# Reading a nanobody interface with a ubiquitin-like protein

The target, a ubiquitin-like protein from Clupeocephala: MTSQRDLDTVNLRLILVSGKTQDFTFSPNDSATDIARHVFENWPAGWEEESVSSPSILRLIFQGRFLHGNVTLGALKLPPGRTTVMHLVARETLPEPNSHGQRNREKTTESSCCLLL

The starting nanobody: QVQLVESGGGLVQAGDSLTLSCAASGRTFSTYIMGWFRQHPGKEREFVASITATRGVPYYADSVKGRFTISRDDVKNMVYLQMNSLKPEDTAVYYCAAAHYTTRYYSASSYDYWGQGTQVTVSS

Here is the predicted structure of the unmutated complex.
């Protein structure tokens, strides 16, 4: 049966655009902002080429969508005891929603597209 | 694989200062979150302080915030706990511990490697 540790623990596998991965253990109370800060503070060995200047430019993508900074892992209702995959990308600003949805998937001259790590 | 050895414990008077040291050997020390826990007589171990790996960001239990300072020296593979303004309630066995890639720095269950402990006794 699920242990108390499994209920208090969220295992994430973070994947960079480069294909590098690292597994982390979080709390259900950790927000996307908390996760970005933790990864920045504990930057994995081997990720030197992907280093960033601030945790504020790190963004999480789950199921193809950016997580808003205040979303907690507990709010996502993830299966306990299993590793969930998310992408970690570098973005100084979040893409602004616009009426031309296709622009969200192409390069632009504006900061409406994410910069992947 | 990581071995941790605490030192610097002893008997001091209330209001004194004391520095605990933890020497690490084995795997690359710089990738570990390092923590200090303490165990009062008859109680479970409780979180005291931790310091993150790459950026060296410290965290403290409320009961020690402002009095204790955790630091690390990745060249010497040492972690330190500077304890100022000691109180009798700080009397405990202090343990050094190491963990990887977790935000659960406050939970003893997140730490995979532990030292043998060093006794700190604060007399009134």
């Amino acid at each position: 049966m699920t242990s108390q540790r499994d209920l208090d623990t969220v295992n994430l596998r973070l994947i960079l655009v480069s294909g590098k991965t690292q597994d982390f253990t979080f709390s259900p109370n950790d927000s996307a902002t908390d996760i970005a800060r933790h990864v920045f503070e504990n930057w994995p060995a081997g990720w030197e080429e992907e280093s960033v200047s601030s945790p504020s430019i790190l963004r999480l993508i789950f199921q193809g969508r950016f997580l808003h900074g205040n979303v907690t892992l507990g709010a996502l209702k993830l299966p306990p005891g299993r590793t969930t995959v998310m992408h970690l990308v570098a973005r100084e600003t979040l893409p602004e929603p616009n009426s031309h949805g296709q622009r969200n998937r192409e390069k632009t001259t504006e900061s409406s597209c994410c910069l992947l790590l | 694989q990581v071995q941790l050895v605490e030192s610097g414990g002893g008997l001091v008077q209330a209001g004194d200062s004391l520095t605990l040291s933890c020497a690490a050997s084995g795997r690359t020390f710089s990738t570990y979150i390092m923590g200090w826990f303490r165990q009062h007589p008859g109680k479970e171990r409780e979180f005291v302080a931790s310091i993150t790996a790459t950026r060296g960001v410290p965290y403290y239990a409320d009961s020690v915030k402002g009095r204790f300072t955790i630091s690390r020296d990745d060249v010497k593979n040492m972690v330190y706990l500077q304890m100022n303004s000691l109180k009798p309630e700080d009397t405990a066995v202090y343990y050094c511990a190491a963990a990887h890639y977790t935000t659960r720095y406050y939970s003893a269950s997140s730490y995979d490697y532990w030292g043998q402990g060093t006794q700190v006794t604060v007399s009134s």

The site spans a target strand (Gln22 to Phe26), a helix (His38, Phe40, Glu41), the loop after it (Asn42 to Ala45) and a few outlying residues. Initially, the nanobody's CDR2 sits against Glu41 and Asn42, while CDR3 pairs with the strand at Thr25. Numbering is sequential along each chain, with no antibody scheme.

All structures and binding effects here are computed and would need experiments to confirm them. Each mutant is built from, and compared with, the best nanobody so far: the incumbent.

## Tyrosine 101 to methionine

This mutant is predicted to bind worse. In CDR3, Tyr101 packs against the target's Gln22, Phe24 and Pro44 and hydrogen bonds to Thr25, backbone to backbone. With methionine, no reliable pose emerges. A flexible chain probably replaces the flat ring poorly, despite being hydrophobic.

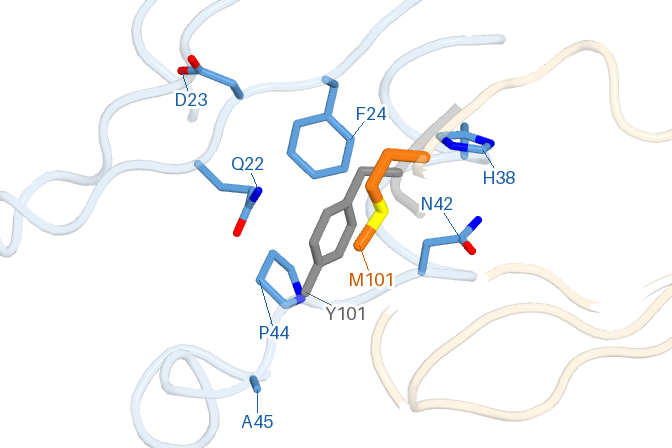
Tyrosine 101 to methionine near Gln22, Phe24 and Pro44, with the old side chain gray, the new one orange and target residues blue. These views use one predicted model apiece and draw its polar contacts as dashes; the text goes by what most predictions agree on, which may be fewer bonds.

## Tyrosine 59 to histidine, tyrosine 101 to asparagine

The pair comes out behind in the prediction. CDR2's Tyr59 hydrogen bonds to the target's Arg37 and Glu41, which the shorter histidine may not reach, and asparagine offers little of Tyr101's packing surface. The mutant's placement is uncertain, and either substitution could be responsible.

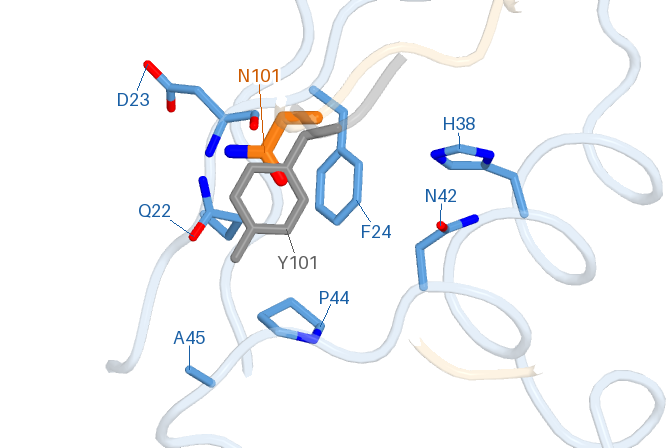
Tyrosine 101 to asparagine, laid onto the incumbent's pose beside target Gln22, Phe24 and Pro44.

## Threonine 52 to serine, alanine 53 to tyrosine

The modelled interaction gets weaker. In the incumbent's CDR2, Thr52 rests on target Glu41 and Asn42, and Ala53's backbone hydrogen bonds to Asn42. A tyrosine might crowd this close approach, but without a trustworthy pose or separate substitutions, that is a guess.

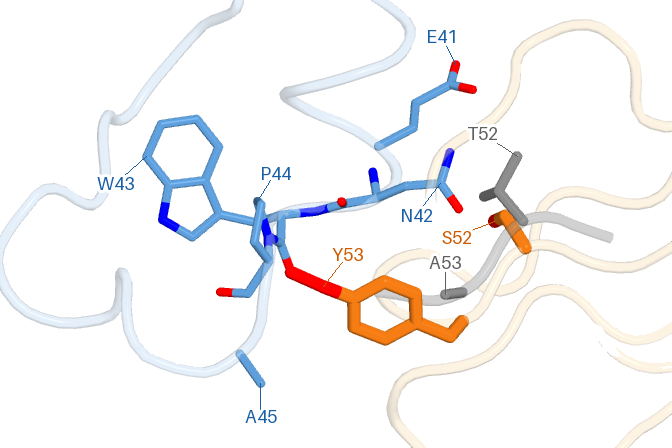
Threonine 52 to serine and alanine 53 to tyrosine, near target Glu41, Asn42 and Trp43.

## Tyrosine 101 to glycine

The modelled interface deteriorates, and the nanobody finds no convincing position. Glycine removes the ring that covers target Phe24 and Pro44. It may also loosen the backbone that pairs with Thr25.

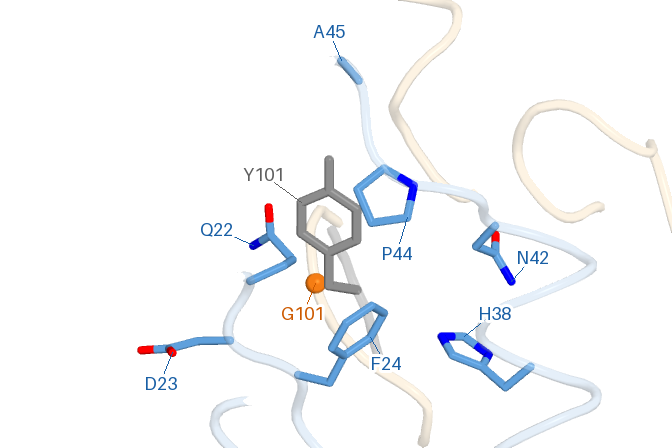
Tyrosine 101 to glycine, overlaid on the incumbent's pose near target Phe24 and Pro44.

## Arginine 55 to lysine, threonine 103 to methionine, serine 109 to lysine

Together these are predicted to bind worse, with no dependable pose. The incumbent's Arg55 engages target Phe40 and Glu41. Its Thr103 pairs with Thr25, packs on Phe26, Asp30 and His38, and hydrogen bonds to Asp30, while Ser109 touches Arg5. Methionine lacks threonine's hydroxyl, and Lys109 could bring like charges together. Both are plausible costs, but neither is isolated.

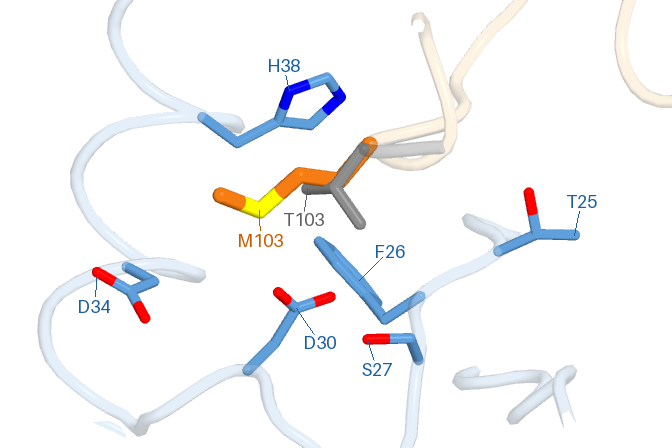
Threonine 103 to methionine among target Thr25, Phe26, Asp30 and His38.

## Arginine 55 to isoleucine

The modelled interaction gets stronger, making this the new incumbent. Ile55 still packs on target Glu41 but gives up arginine's contacts with Phe40 and its backbone bond to Glu41. Elsewhere, the nanobody's Arg104 gains packing on target Thr9. The contacts don't readily explain the gain, though a less flexible side chain may cost less to hold in place.

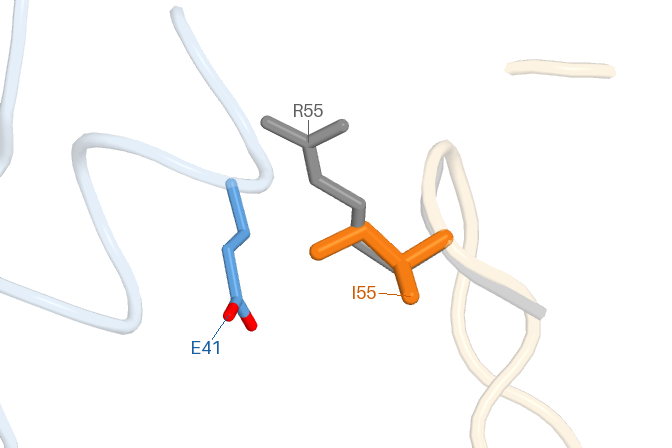
Arginine 55 to isoleucine beside target Glu41, with the old nanobody laid onto the new pose.

## Serine 107 to arginine

This substitution comes out behind in the prediction. CDR3's Ser107 has no persistent target contact, yet arginine leaves the pose unresolved. No lost bond accounts for that, so perhaps the added bulk or charge disturbs the loop.

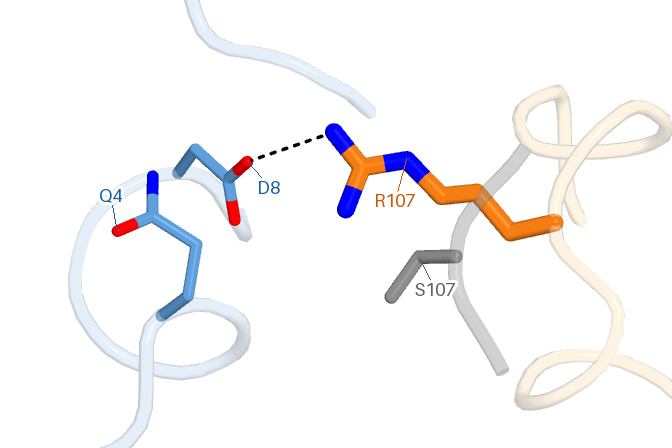
Serine 107 to arginine, with target Gln4 and Asp8.

## Threonine 102 to aspartate

The mutant is predicted to bind far worse and cannot be placed with confidence. In CDR3, Thr102 packs on target Thr25 and hydrogen bonds to its backbone, while its own backbone bonds to His38. Threonine's branched shape suits an extended chain. Aspartate lacks that shape and would probably put a poorly solvated charge against the strand.

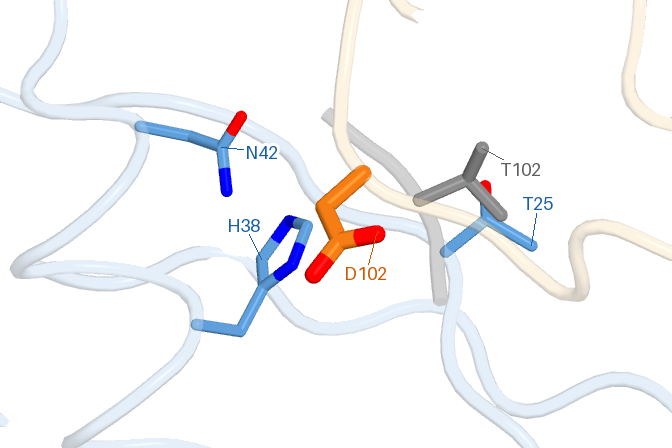
Threonine 102 to aspartate, overlaid on the incumbent's pose near target Thr25, His38 and Asn42.

## Alanine 53 to leucine, isoleucine 55 to valine, serine 109 to arginine

The modelled interface deteriorates sharply, leaving no credible pose. In the incumbent, Ala53 grazes target Asn42, Ile55 packs on Glu41 and Ser109 lies against Arg5. Earlier losing combinations also put bulk at 53 or positive charge at 109, which is suggestive, but the shortened side chain at 55 could matter too.

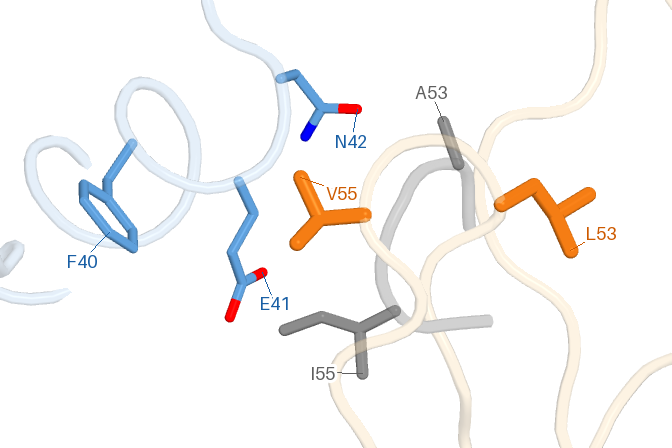
Alanine 53 to leucine and isoleucine 55 to valine, near target Phe40, Glu41 and Asn42.

## Threonine 52 to serine, isoleucine 55 to arginine, arginine 104 to leucine

This combination is predicted to bind better and becomes the incumbent. Thr52 had drifted out of steady contact, whereas Ser52 packs on target Glu41 and hydrogen bonds to its backbone. The restored Arg55 regains Phe40 packing and the backbone bond to Glu41. Nearby, the nanobody's Thr54 now pairs its backbone with Glu41 and bonds to Trp43's backbone, and its Val57 packs on Glu41.

In CDR3, Leu104 drops arginine's hydrogen bonds to target Asp8 and Thr9 but keeps packing on Thr9, Phe26 and Ser27. The fuller CDR2 network may help, although no one substitution can take the credit. In particular, this doesn't show that arginine beats isoleucine at 55.

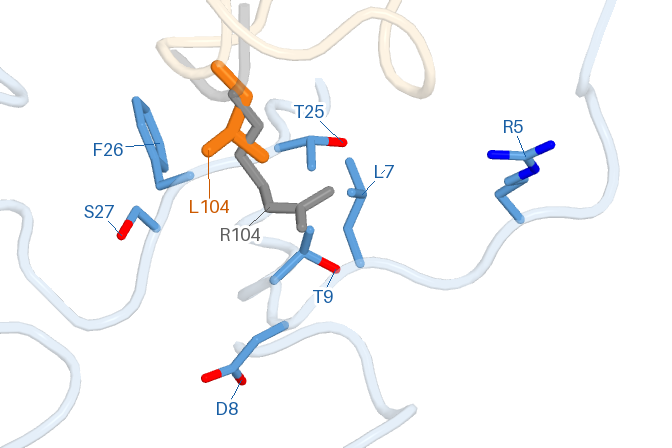
Arginine 104 to leucine near target Asp8, Thr9, Phe26 and Ser27.

## Serine 107 to glutamine, serine 109 to threonine, tyrosine 111 to lysine

The modelled interaction gets much weaker, and the docking becomes uncertain. These CDR3 residues hardly engage the target: Ser107 brushes Leu7, Ser109 brushes Thr2, Arg5 and Leu7, and Tyr111 has no lasting contact. Such light contacts don't explain so large a loss. The substitutions may instead upset the loop's shape.

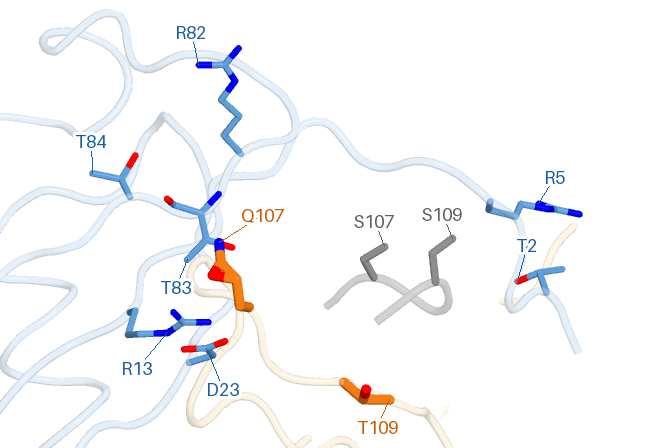
Serine 107 to glutamine and serine 109 to threonine, overlaid on the incumbent's pose with target Thr2, Arg5 and Arg13.

## Alanine 99 to leucine, histidine 100 to glutamine

The pair comes out ahead in the prediction and is carried forward. Neither position, at the base of CDR3, contacts the target steadily before or after. Elsewhere, CDR1's Thr31 gains packing on target Ala45, while the nanobody's Leu104 loses its packing on target Thr9. The benefit is presumably indirect, perhaps through better support for the loop, and could come from either substitution.

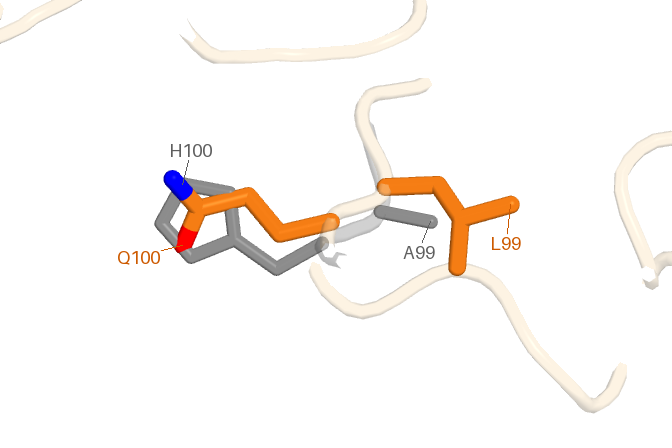
Alanine 99 to leucine and histidine 100 to glutamine, with no target residue close enough to draw.

## Tyrosine 101 to alanine

This mutant is predicted to bind far worse. The pose shifts, and Ala101 loses the packing on target Gln22, Phe24 and Pro44 along with the Thr25 backbone pairing. It instead touches Asn42 and makes a backbone bond to His38. The nanobody's Thr102 also loses its bond to the Thr25 backbone, suggesting that the ring holds CDR3 in register with the strand.

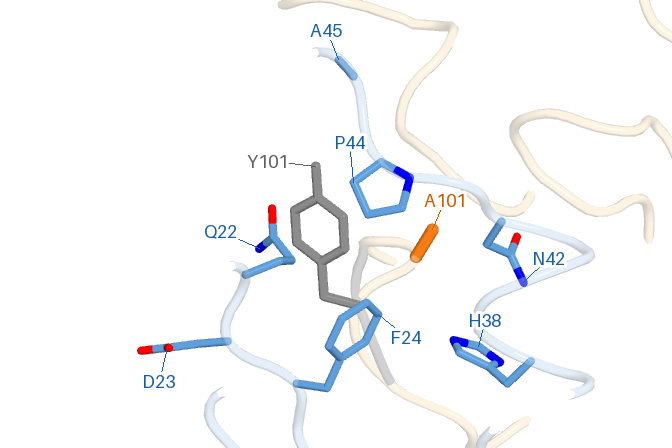
Tyrosine 101 to alanine near target Phe24, His38, Asn42 and Pro44.

## Threonine 54 to serine, tyrosine 101 to arginine, threonine 103 to asparagine

The modelled interface deteriorates, although many contacts survive. Ser54 keeps its hydrogen bonds but trades packing on target Trp43 for Asn42. Arg101 retains Gln22, Phe24 and the Thr25 pairing but loses Pro44. Asn103 still bonds to target Asp30, yet no longer pairs with Thr25. Each seems an incomplete substitute, and their costs can't be separated.

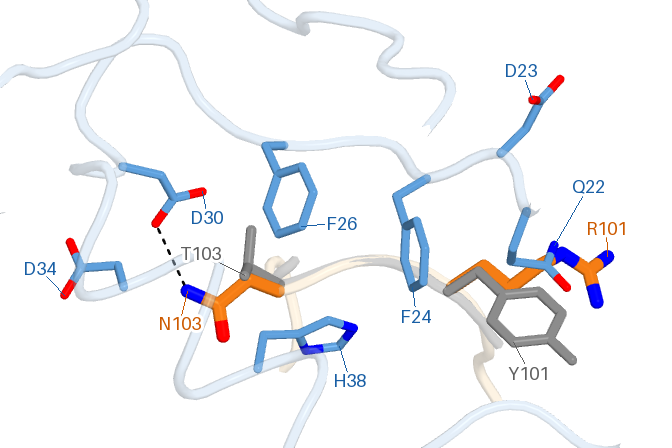
Tyrosine 101 to arginine and threonine 103 to asparagine, near target Phe24, Phe26, Asp30 and His38.

## Leucine 104 to arginine

Restoring arginine makes the modelled interaction weaker. Leu104 only skims target Thr9, Thr25 and Ser27. Arg104 packs on Thr9 without recovering its former hydrogen bonds, and the nanobody's Thr31 loses target Ala45. This isolates a preference for leucine in this background, possibly because arginine brings a charge with no partner.

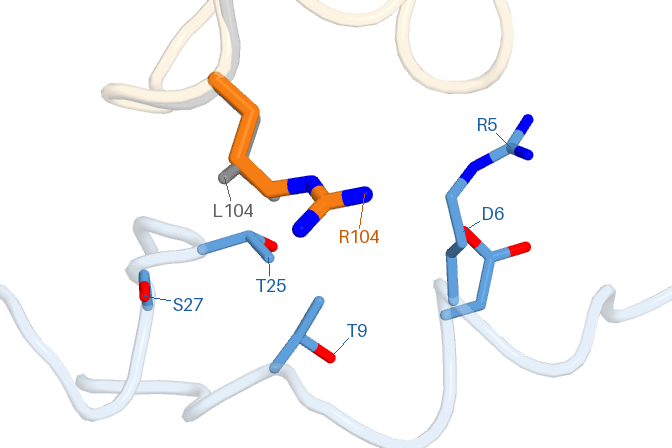
Leucine 104 to arginine near target Thr9, Thr25 and Ser27.

## The final design

The best nanobody overall: QVQLVESGGGLVQAGDSLTLSCAASGRTFSTYIMGWFRQHPGKEREFVASISATRGVPYYADSVKGRFTISRDDVKNMVYLQMNSLKPEDTAVYYCAALQYTTLYYSASSYDYWGQGTQVTVSS

It carries threonine 52 to serine, alanine 99 to leucine, histidine 100 to glutamine and arginine 104 to leucine, with position 55 back at arginine. It is predicted to bind far better than the start, with a confidently modelled interface.

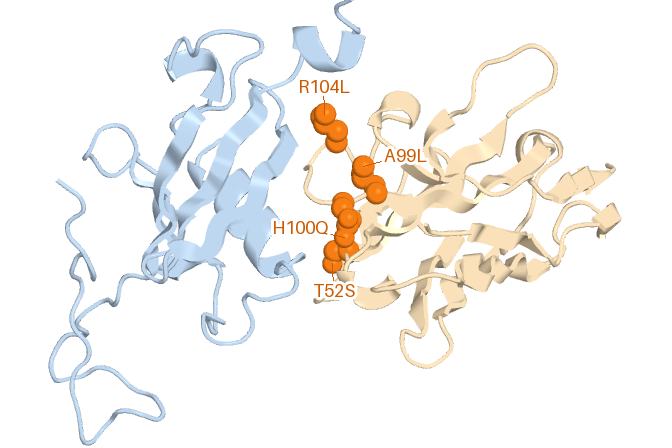
The final complex, with the target pale blue, the nanobody pale orange and side chains that differ from the start as orange spheres.

## What this target wants

The predictions favor a CDR3 that lies along the target's strand. Tyr101 supplies a broad ring for Gln22, Phe24 and Pro44, and every mutant replacing it falls behind. Thr102 and Thr103 provide compact, uncharged side chains with hydroxyls, in a stretch that hydrogen bonds to target Thr25, Asp30 and His38. Leucine is preferred to arginine at 104, and Leu99 with Gln100 appears to help indirectly.

In CDR2, the favored design uses small residues at 52 to 54 to approach the target's backbone around Glu41 to Trp43, with Tyr59 bonding to Glu41. Position 55 accepts arginine or isoleucine, depending on context.

The predictions argue most clearly against losing the ring at 101, or placing aspartate at 102 or arginine at 107. Bulk at 53 and positive charge at 109 also look risky, though both appear only alongside other substitutions.